Interviewer: Let's open on the surface the binder covers: a helix rich in small residues, with an arginine on it, and the loops beside it. The target is a carrier domain-containing protein from Syntrophales, possibly shown as just one domain, and the binder is a nanobody. Numbering simply runs along each chain.
Target: MSATLKKIREILLENFPEIGDLEIGAETRLGRIPGWDSMVAVNLQMFLDEFFHVVVILDLLNEETTLADLAGYIENPGAMARAAAKL
Starting binder: QVQLQESGGGLVQAGGSLRLSCAASGNLFNVLEMGWYRQAPGKEREFVAGIDIVGTLDYADSVKGRFTISRDNAKNTVYLQMNSLKPEDTAVYYCAVLKLVGRTTRGIYAYWGQGTQVTVSS

Modelled complex:
């Protein structure tokens, strides 16, 4: 598990205590977070930005997004931006 | 909002080198990546190289090992050093800035320079 992925997992467990019993890892989808909705997505964006100083675009914070996907966006925001701009 | 001034294009023989520059000015808040794209006649514009806000460099497979992107943050300028040039590198090269737009940061907008011609003769 990469350092980025480990930190994403820590951020999730710290800020969404309802996750408690879930095994979460690289292939876990955000939709598995109990109560996932658009407000949870905005809060997650804020927590990731606070720690990593990378704004993951809200369209990429959806229920199908995996933790591995998030780590990739955070580690290469340029590629994220190109994909979002369809470049 | 963002102005991009490219320079350094021209005609060069195969095996030669060129260095492109792109100076960015204007509203540079929330830039995620600065980079280079190219468009050859009859082809779609393609990504060449980029440098992002966390310092990650990315290259198209066709240019890896031959092209180097770098940035001077004090001047808001990116450079593309192009070595071992081939005729298939012939294209108009465009500088691009990708930035977040809007209050909720949902979208990415690309700003483009006017392009600079690179022609590599055999």
């Amino acid at each position: 598990m990469s350092a980025t992925l480990k930190k994403i997992r820590e951020i999730l467990l710290e800020n969404f205590p309802e996750i408690g019993d879930l095994e979460i890892g690289a292939e876990t989808r955000l939709g598995r977070i109990p109560g996932w909705d658009s407000m949870v997505a905005v809060n997650l964006q804020m927590f990731l930005d606070e720690f990593f100083h990378v704004v993951v675009i809200l369209d990429l914070l959806n229920e199908e997004t995996t933790l591995a996907d998030l780590a990739g966006y955070i580690e290469n925001p340029g590629a994220m931006a190109r994909a979002a701009a369809k470049l | 909002q963002v102005q991009l001034q490219e320079s350094g294009g021209g005609l060069v023989q195969a095996g030669g080198s060129l260095r492109l520059s792109c100076a960015a000015s204007g509203n540079l808040f929330n830039v995620l990546e600065m980079g280079w794209y190219r468009q050859a006649p009859g082809k779609e514009r393609e990504f060449v190289a980029g440098i992002d806000i966390v310092g990650t460099l990315d290259y198209a497979d066709s240019v890896k090992g031959r092209f180097t992107i770098s940035r001077d943050n004090a001047k808001n300028t990116v450079y593309l050093q192009m070595n071992s040039l081939k005729p298939e590198d012939t294209a108009v090269y465009y500088c691009a800035v990708l930035k977040l737009v809007g209050r909720t940061t949902r979208g990415i907008y690309a700003y483009w320079g006017q392009g600079t011609q690179v022609t590599v003769s055999s």
What holds the two together at the start?

Designer: Two kinds of contact. On the greasy side, the binder's Leu98 and Ile108, both in CDR3, lie against the target's helix around Ala81, while Leu100 touches Val55 in a loop. On the charged side, the binder's Glu33 and Asp58 both pair with the target's Arg82, and Asp52 hydrogen-bonds to the backbone of Gly78. All of this is modelled: the structures, and every gain, loss or tie we discuss, are computed estimates, not measurements.

Interviewer: The first mutant is Glu33Asn/Leu100Met/Ile108Leu. Glu33 touches Gly78 and salt-bridges Arg82, Leu100 rests on Val55, and Ile108 covers Ile57, Ala81, Ala84 and Ala85. Better, worse or tie?

Designer: Worse, and by a wide margin, according to the prediction. The starting design stays the incumbent. The model can't settle on a reliable placement for this mutant, so there are no new contacts to read. Asparagine carries no charge to pair with Arg82, which may contribute, but three swaps came together and the blame can't be divided.

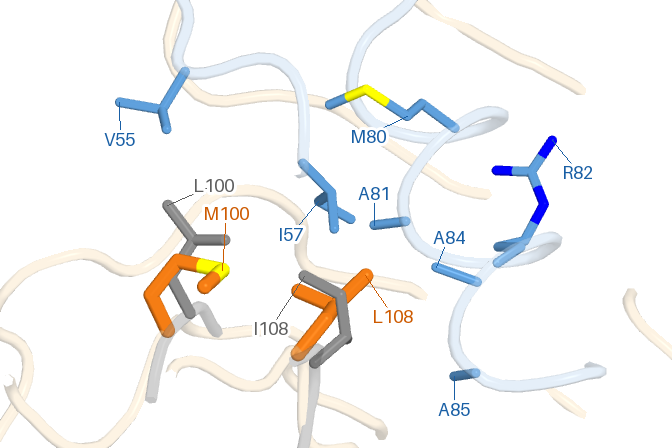
Close-up of Ile108Leu and Leu100Met, laid onto the earlier design's pose, near target residues Val55, Ile57, Ala81 and Ala84; old side chains are gray, new ones orange and the target's blue. Throughout, dashed lines are the polar contacts of just the one model drawn; only those that persist from model to model count as bonds in the text.

Interviewer: Next is a single swap, Leu98Val. Leu98 lies against the target's Ala81, Arg82 and Leu87. Does the swap improve affinity?

Designer: No, predicted affinity drops sharply, and the incumbent stands. Again the model gives no dependable pose. Valine is greasy too, but smaller, so it probably fills less of the space between the helix and Leu87. With only one swap, the loss does belong to this position.

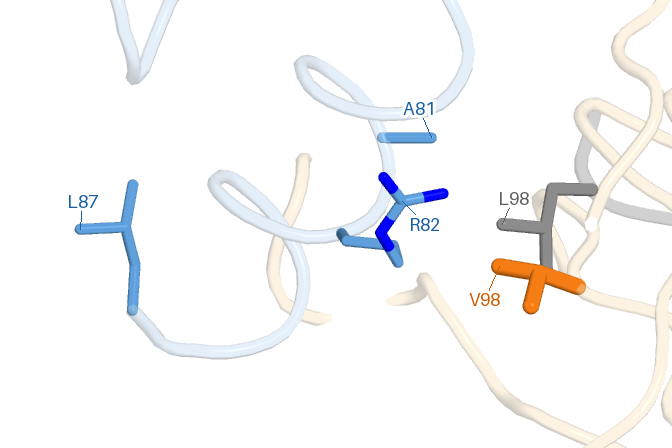
Close-up of Leu98Val beside the target's Ala81, Arg82 and Leu87.

Interviewer: Now Thr105Gly, also in CDR3. Thr105 hydrogen-bonds to the target's Gln45 and touches Val55. Does removing that side chain improve complementarity?

Designer: Yes, binding is predicted to improve, and this mutant becomes the incumbent. The threonine's contacts go, but Gly105 forms a backbone-to-backbone hydrogen bond with the target's Leu58. Next door, the backbone of Thr104 now bonds to Gln45, and Leu32 and Leu100 both reach Ile57. Glycine is small and flexible, which may let the loop settle more closely.

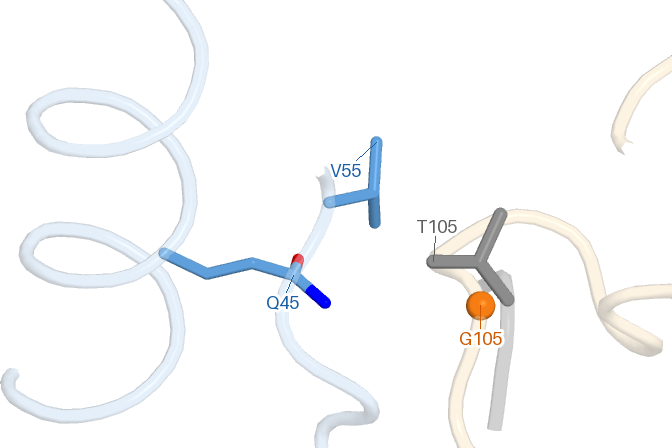
Close-up of Thr105Gly beside the target's Gln45 and Val55.

Interviewer: One residue back, Thr104Gly. Thr104 holds Gln45 through its backbone. Does the swap affect how the binder binds?

Designer: It doesn't appear to: the prediction is about level, so the incumbent keeps threonine. Gly104 makes the same backbone hydrogen bond to Gln45. The threonine side chain seems to contribute little here, so losing it costs little.

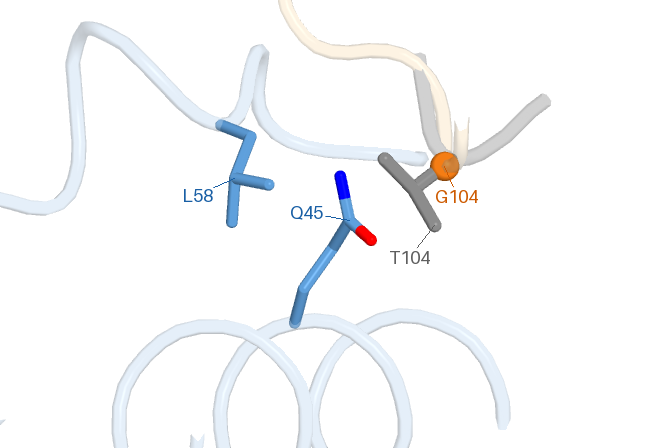
Close-up of Thr104Gly beside the target's Gln45 and Leu58.

Interviewer: Then a pair, Ile53Tyr/Ile108Val. Ile53, in CDR2, sits on the target's Pro77; Ile108 covers Ile57, Ala81, Ala84 and Ala85. Which tag: better, worse or tie?

Designer: Better, the model predicts, and both swaps are carried forward. Tyr53 still sits on Pro77 and Val108 still covers the same four residues. Some contacts elsewhere actually disappear, including Thr56's hydrogen bond to the backbone of Glu75, so the contact list doesn't explain the gain. An aromatic ring often suits a proline, which may help, but the pair isn't separated.

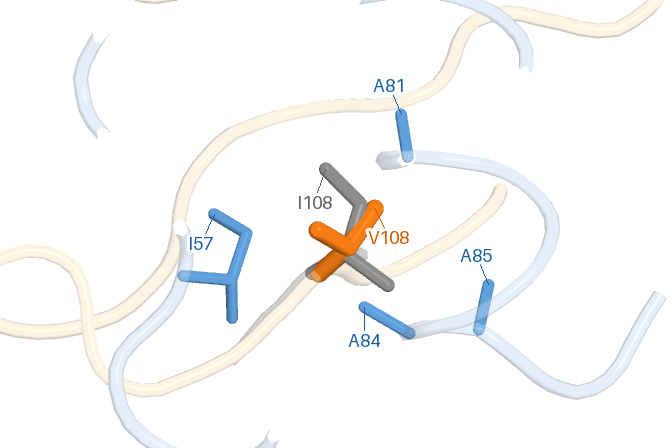
Close-up of Ile108Val beside the target's Ile57, Ala81, Ala84 and Ala85.

Interviewer: The next mutant is Thr104Ser/Ala110Ser. Thr104 bonds to Gln45 through its backbone, and Ala110 only grazes Leu87. Does affinity improve?

Designer: No, predicted affinity holds steady, and the incumbent is unchanged. Ser104 keeps the backbone bond, while Ser110 now brushes Ala85. Tyr37 and Leu98 let go of Leu87, and Val108 lets go of Ala81, yet the overall estimate hardly moves. Both swaps are small changes at spots where the side chain does little, which probably explains the tie.

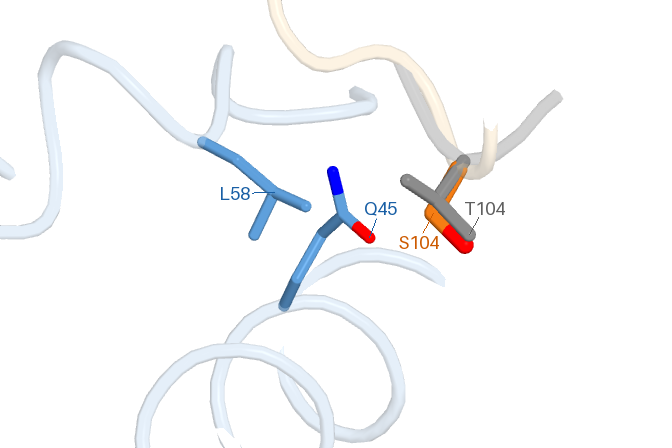
Close-up of Thr104Ser beside the target's Gln45 and Leu58.

Interviewer: Now Asp52Glu/Leu98His. Asp52 touches Gly78 and hydrogen-bonds to its backbone; Leu98 covers Ala81, Arg82 and Leu87. Is complementarity improved?

Designer: No, binding is predicted to worsen greatly, and the incumbent remains. Glu52 keeps the bond to Gly78 and also touches Pro77. His98 still meets Ala81 and Arg82 but loses Leu87, and Tyr53 comes off Pro77. Histidine is more polar than leucine, a likely handicap on a greasy patch, though the glutamate may share the blame.

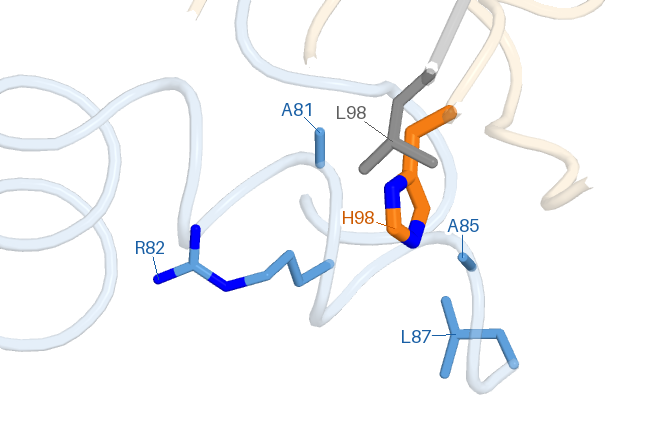
Close-up of Leu98His beside the target's Ala81, Arg82, Ala85 and Leu87.

Interviewer: Three at once: Asp58Asn/Thr104Asn/Gly107Met. Asp58 hydrogen-bonds to the target's Asn76 and salt-bridges Arg82, Thr104 has its backbone bond to Gln45, and Gly107 just brushes Ile57 and Asp59. Does this affect binding?

Designer: It seems to: binding is predicted to weaken severely, and the incumbent holds. Asn58 keeps the bond to Asn76 but has no charge, so the salt bridge to Arg82 is gone. That is the clearest loss on the list. Asn104 and Met107 show the same contacts as before, but neither can be cleared, since all three swaps arrive together.

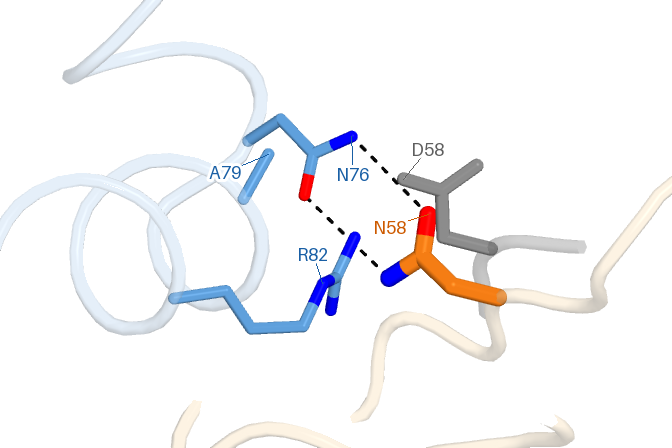
Close-up of Asp58Asn beside the target's Asn76, Ala79 and Arg82.

Interviewer: Another triple, Asp52Met/Thr104His/Gly107Phe. Asp52 bonds to the backbone of Gly78, Thr104 to Gln45 through its own backbone, and Gly107 is barely in contact with Ile57 and Asp59. Better, worse or tie?

Designer: Worse, by a plain margin in the prediction, so the incumbent stays. Met52 touches Pro77 and Gly78 but can't replace aspartate's hydrogen bond, a plausible part of the cost. His104 keeps its backbone bond and adds Val42, and Phe107 gains nothing despite its size. Glu33 and Tyr53 also lose packing contacts. The three swaps can't be told apart.

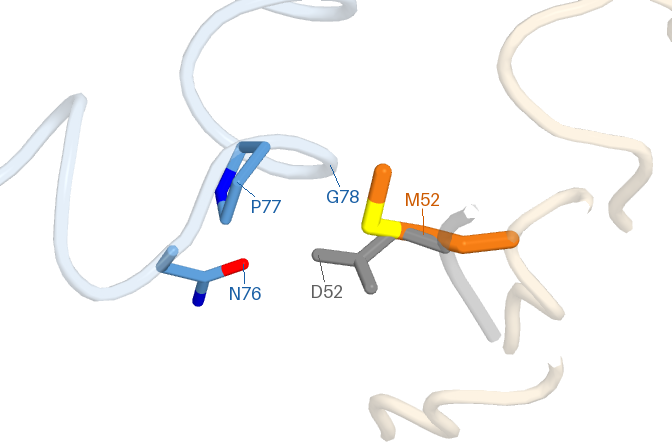
Close-up of Asp52Met beside the target's Asn76, Pro77 and Gly78.

Interviewer: Next, Glu33Lys/Asp52Leu. Glu33 salt-bridges Arg82 and touches Gly78, while Asp52 bonds to Gly78's backbone. Does affinity improve?

Designer: No, affinity is predicted to drop heavily, and the incumbent is kept. The model finds no trustworthy pose. Lysine would bring a positive charge towards the positive Arg82, a likely source of repulsion, although the loss of Asp52 could matter as well.

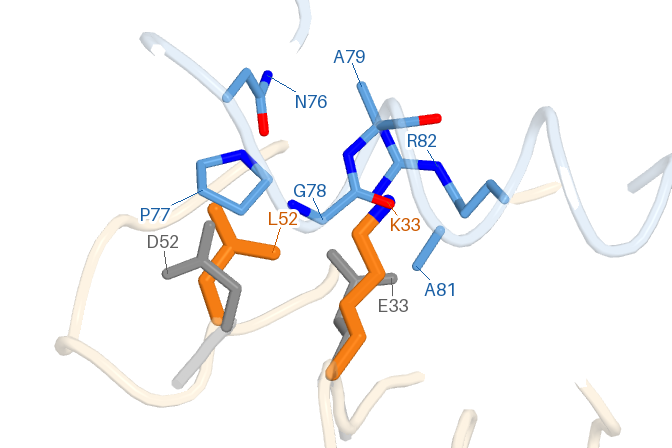
Close-up of Glu33Lys and Asp52Leu, laid onto the earlier design's pose, near target residues Pro77, Gly78, Ala81 and Arg82.

Interviewer: Now Thr104Val/Val108Ile, which puts isoleucine back at 108. Thr104 has the backbone bond to Gln45; Val108 covers Ile57, Ala81, Ala84 and Ala85. Does complementarity improve?

Designer: No, binding is predicted to worsen, plainly though not drastically, and the incumbent survives. Val104 and Ile108 keep every contact of the residues they replace, and Leu100 and Arg106 even gain one each, on Ile57 and Leu58. So the contacts don't explain the loss, and the pair leaves open which swap is responsible.

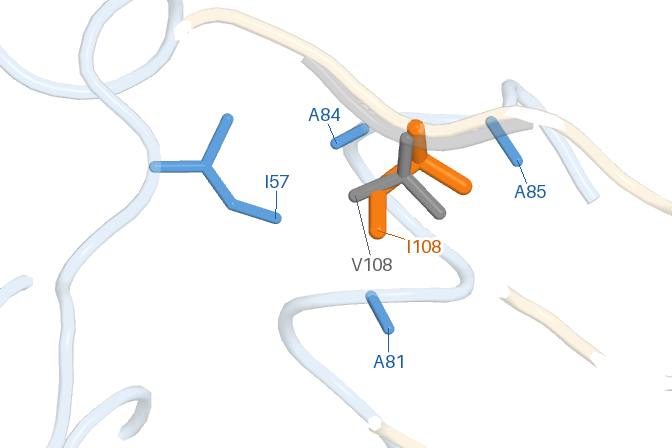
Close-up of Val108Ile beside the target's Ile57, Ala81, Ala84 and Ala85.

Interviewer: Leu32Glu/Asp52Ser/Gly107Asp, then. Leu32, in CDR1, rests on Ala81; Asp52 bonds to Gly78's backbone; Gly107 lightly touches Ile57 and Asp59. Does the mutant bind differently?

Designer: It seems to: predicted binding weakens by a large margin, and the incumbent stays put. Glu32 still rests on Ala81, but Ser52 only skims Gly78 and its hydrogen bond is lost. Asp107 places a negative charge near the target's own negative Asp59, which probably hurts. How much each swap costs is unknown.

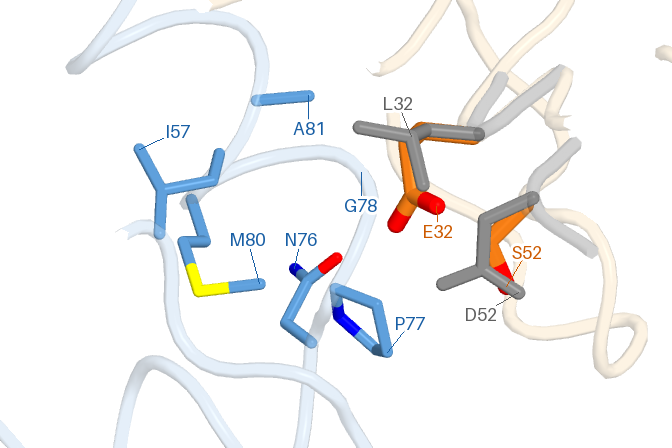
Close-up of Leu32Glu and Asp52Ser beside the target's Ile57, Pro77, Gly78 and Ala81.

Interviewer: Thr56Asp/Gly105Lys is next. Thr56 has only a light touch on Asn76, and Gly105 shares a backbone-to-backbone hydrogen bond with Leu58. Better, worse or tie?

Designer: Tie, as far as the prediction can tell, so the incumbent keeps both residues. Asp56 has no lasting contact. Lys105 keeps the bond to Leu58, adds a backbone bond to Gln45 and touches Val55, while Tyr53 and Arg106 gain contacts too. Those extras don't register as a better prediction, and the contacts alone don't say why.

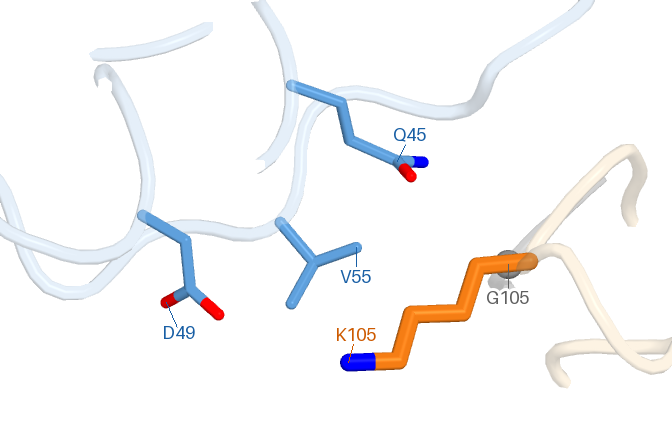
Close-up of Gly105Lys beside the target's Gln45, Asp49 and Val55.

Interviewer: Glu33Arg/Tyr53Phe/Leu98Arg. Glu33 salt-bridges Arg82, Tyr53 sits on Pro77, and Leu98 covers Ala81, Arg82 and Leu87. Does affinity improve?

Designer: No, affinity is predicted to fall steeply, and the incumbent is retained. No dependable pose emerges. Two new arginines near the target's Arg82 likely repel it, but the part played by Phe53 can't be separated.

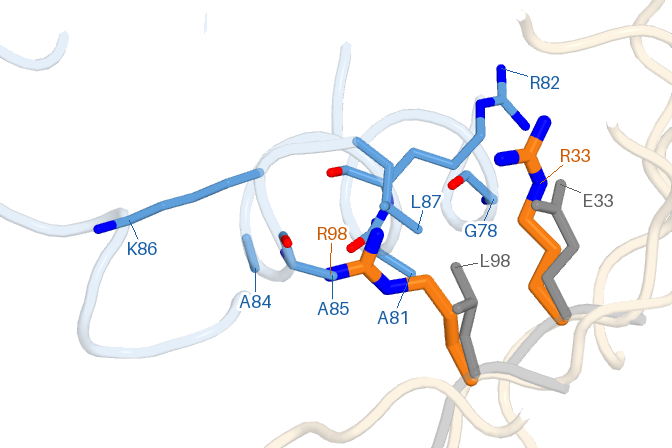
Close-up of Leu98Arg and Glu33Arg, laid onto the earlier design's pose, near target residues Gly78, Ala81, Arg82 and Leu87.

Interviewer: Now Phe29Ser/Leu100Val/Thr104Gly. Phe29, in CDR1, has no lasting contact with the target, Leu100 only grazes Ile57, and Thr104 bonds to Gln45 through its backbone. Is complementarity improved?

Designer: Yes, binding is predicted to improve, and all three swaps enter the incumbent. Yet the contacts look the same: Ser29 still touches nothing steadily, Val100 grazes Ile57, and Gly104 keeps its backbone bond. The gain is therefore unexplained. Thr104Gly alone came out level in an earlier incumbent, so it may not be the main source, but the trio isn't dissected.

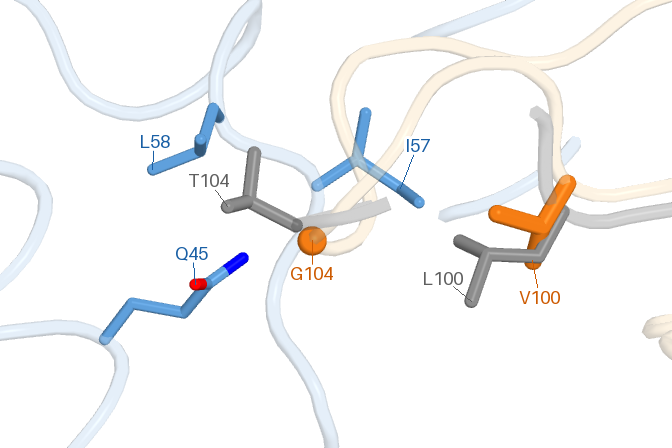
Close-up of Thr104Gly and Leu100Val beside the target's Gln45, Ile57 and Leu58.

Interviewer: And Val108Trp, on its own. Val108 covers Ile57, Ala81, Ala84 and Ala85. Does it affect binding?

Designer: It seems to: binding is predicted to weaken drastically, and the incumbent stands. The model no longer finds a reliable pose. Tryptophan is far bulkier than valine and probably doesn't fit against the closely approached alanines.

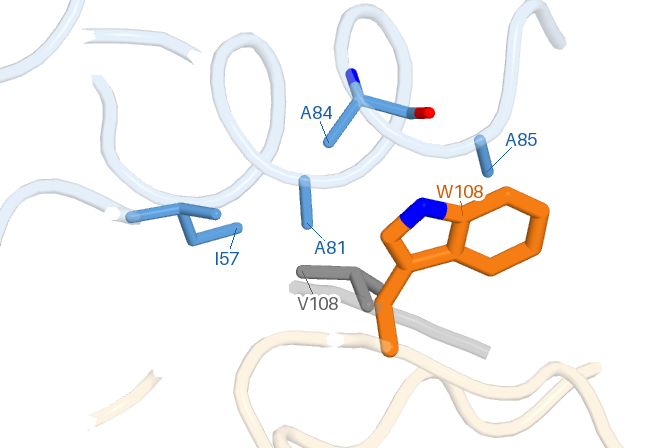
Close-up of Val108Trp beside the target's Ile57, Ala81, Ala84 and Ala85.

Interviewer: That was the last mutant. Where does the design end up?

Designer: With the Phe29Ser/Leu100Val/Thr104Gly mutant, which also carries Ile53Tyr, Thr105Gly and Ile108Val. It is predicted to bind far better than the starting design.
Final binder: QVQLQESGGGLVQAGGSLRLSCAASGNLSNVLEMGWYRQAPGKEREFVAGIDYVGTLDYADSVKGRFTISRDNAKNTVYLQMNSLKPEDTAVYYCAVLKVVGRGGRGVYAYWGQGTQVTVSS

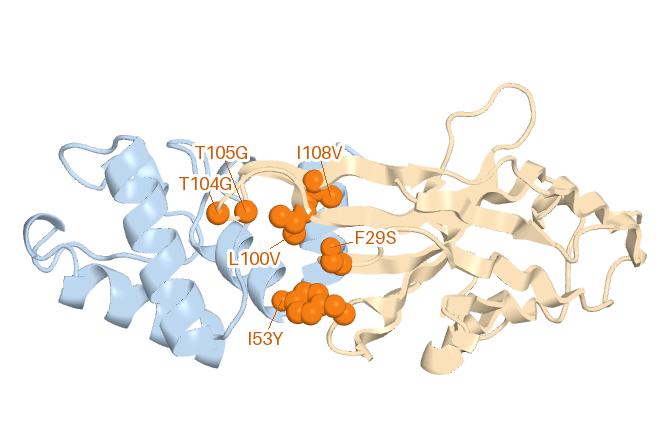
The whole final complex, with the target pale blue, the binder pale orange and the side chains that differ from the start shown as orange spheres.

Interviewer: So what does this target want from a binder?

Designer: The predictions favor a greasy core with charge at its edge. At 98, leucine is the one to keep: valine alone fails badly, and the mutants with histidine or arginine there do too. At 108, facing the alanines, a compact valine looks best; tryptophan alone is far too much, while the cases against leucine and isoleucine come from combined swaps.

Around Arg82, the predictions favor negative side chains at 33 and 58. Every mutant that loses one of them does much worse, though always alongside other swaps. Aspartate at 52, bonded to Gly78's backbone, also looks worth keeping, with the same caveat: glutamate, methionine, leucine and serine all appear only in losing combinations. Tyrosine at 53, over Pro77, arrives in a winning pair.

At 104 and 105, the backbone does the work. Glycine at 105 is a clear predicted gain by itself, and glycine at 104 is at least harmless. Bigger side chains at 104 or 107 bring no evident benefit. What to avoid, then, is positive charge facing Arg82, negative charge near Asp59, and bulk against the alanine helix.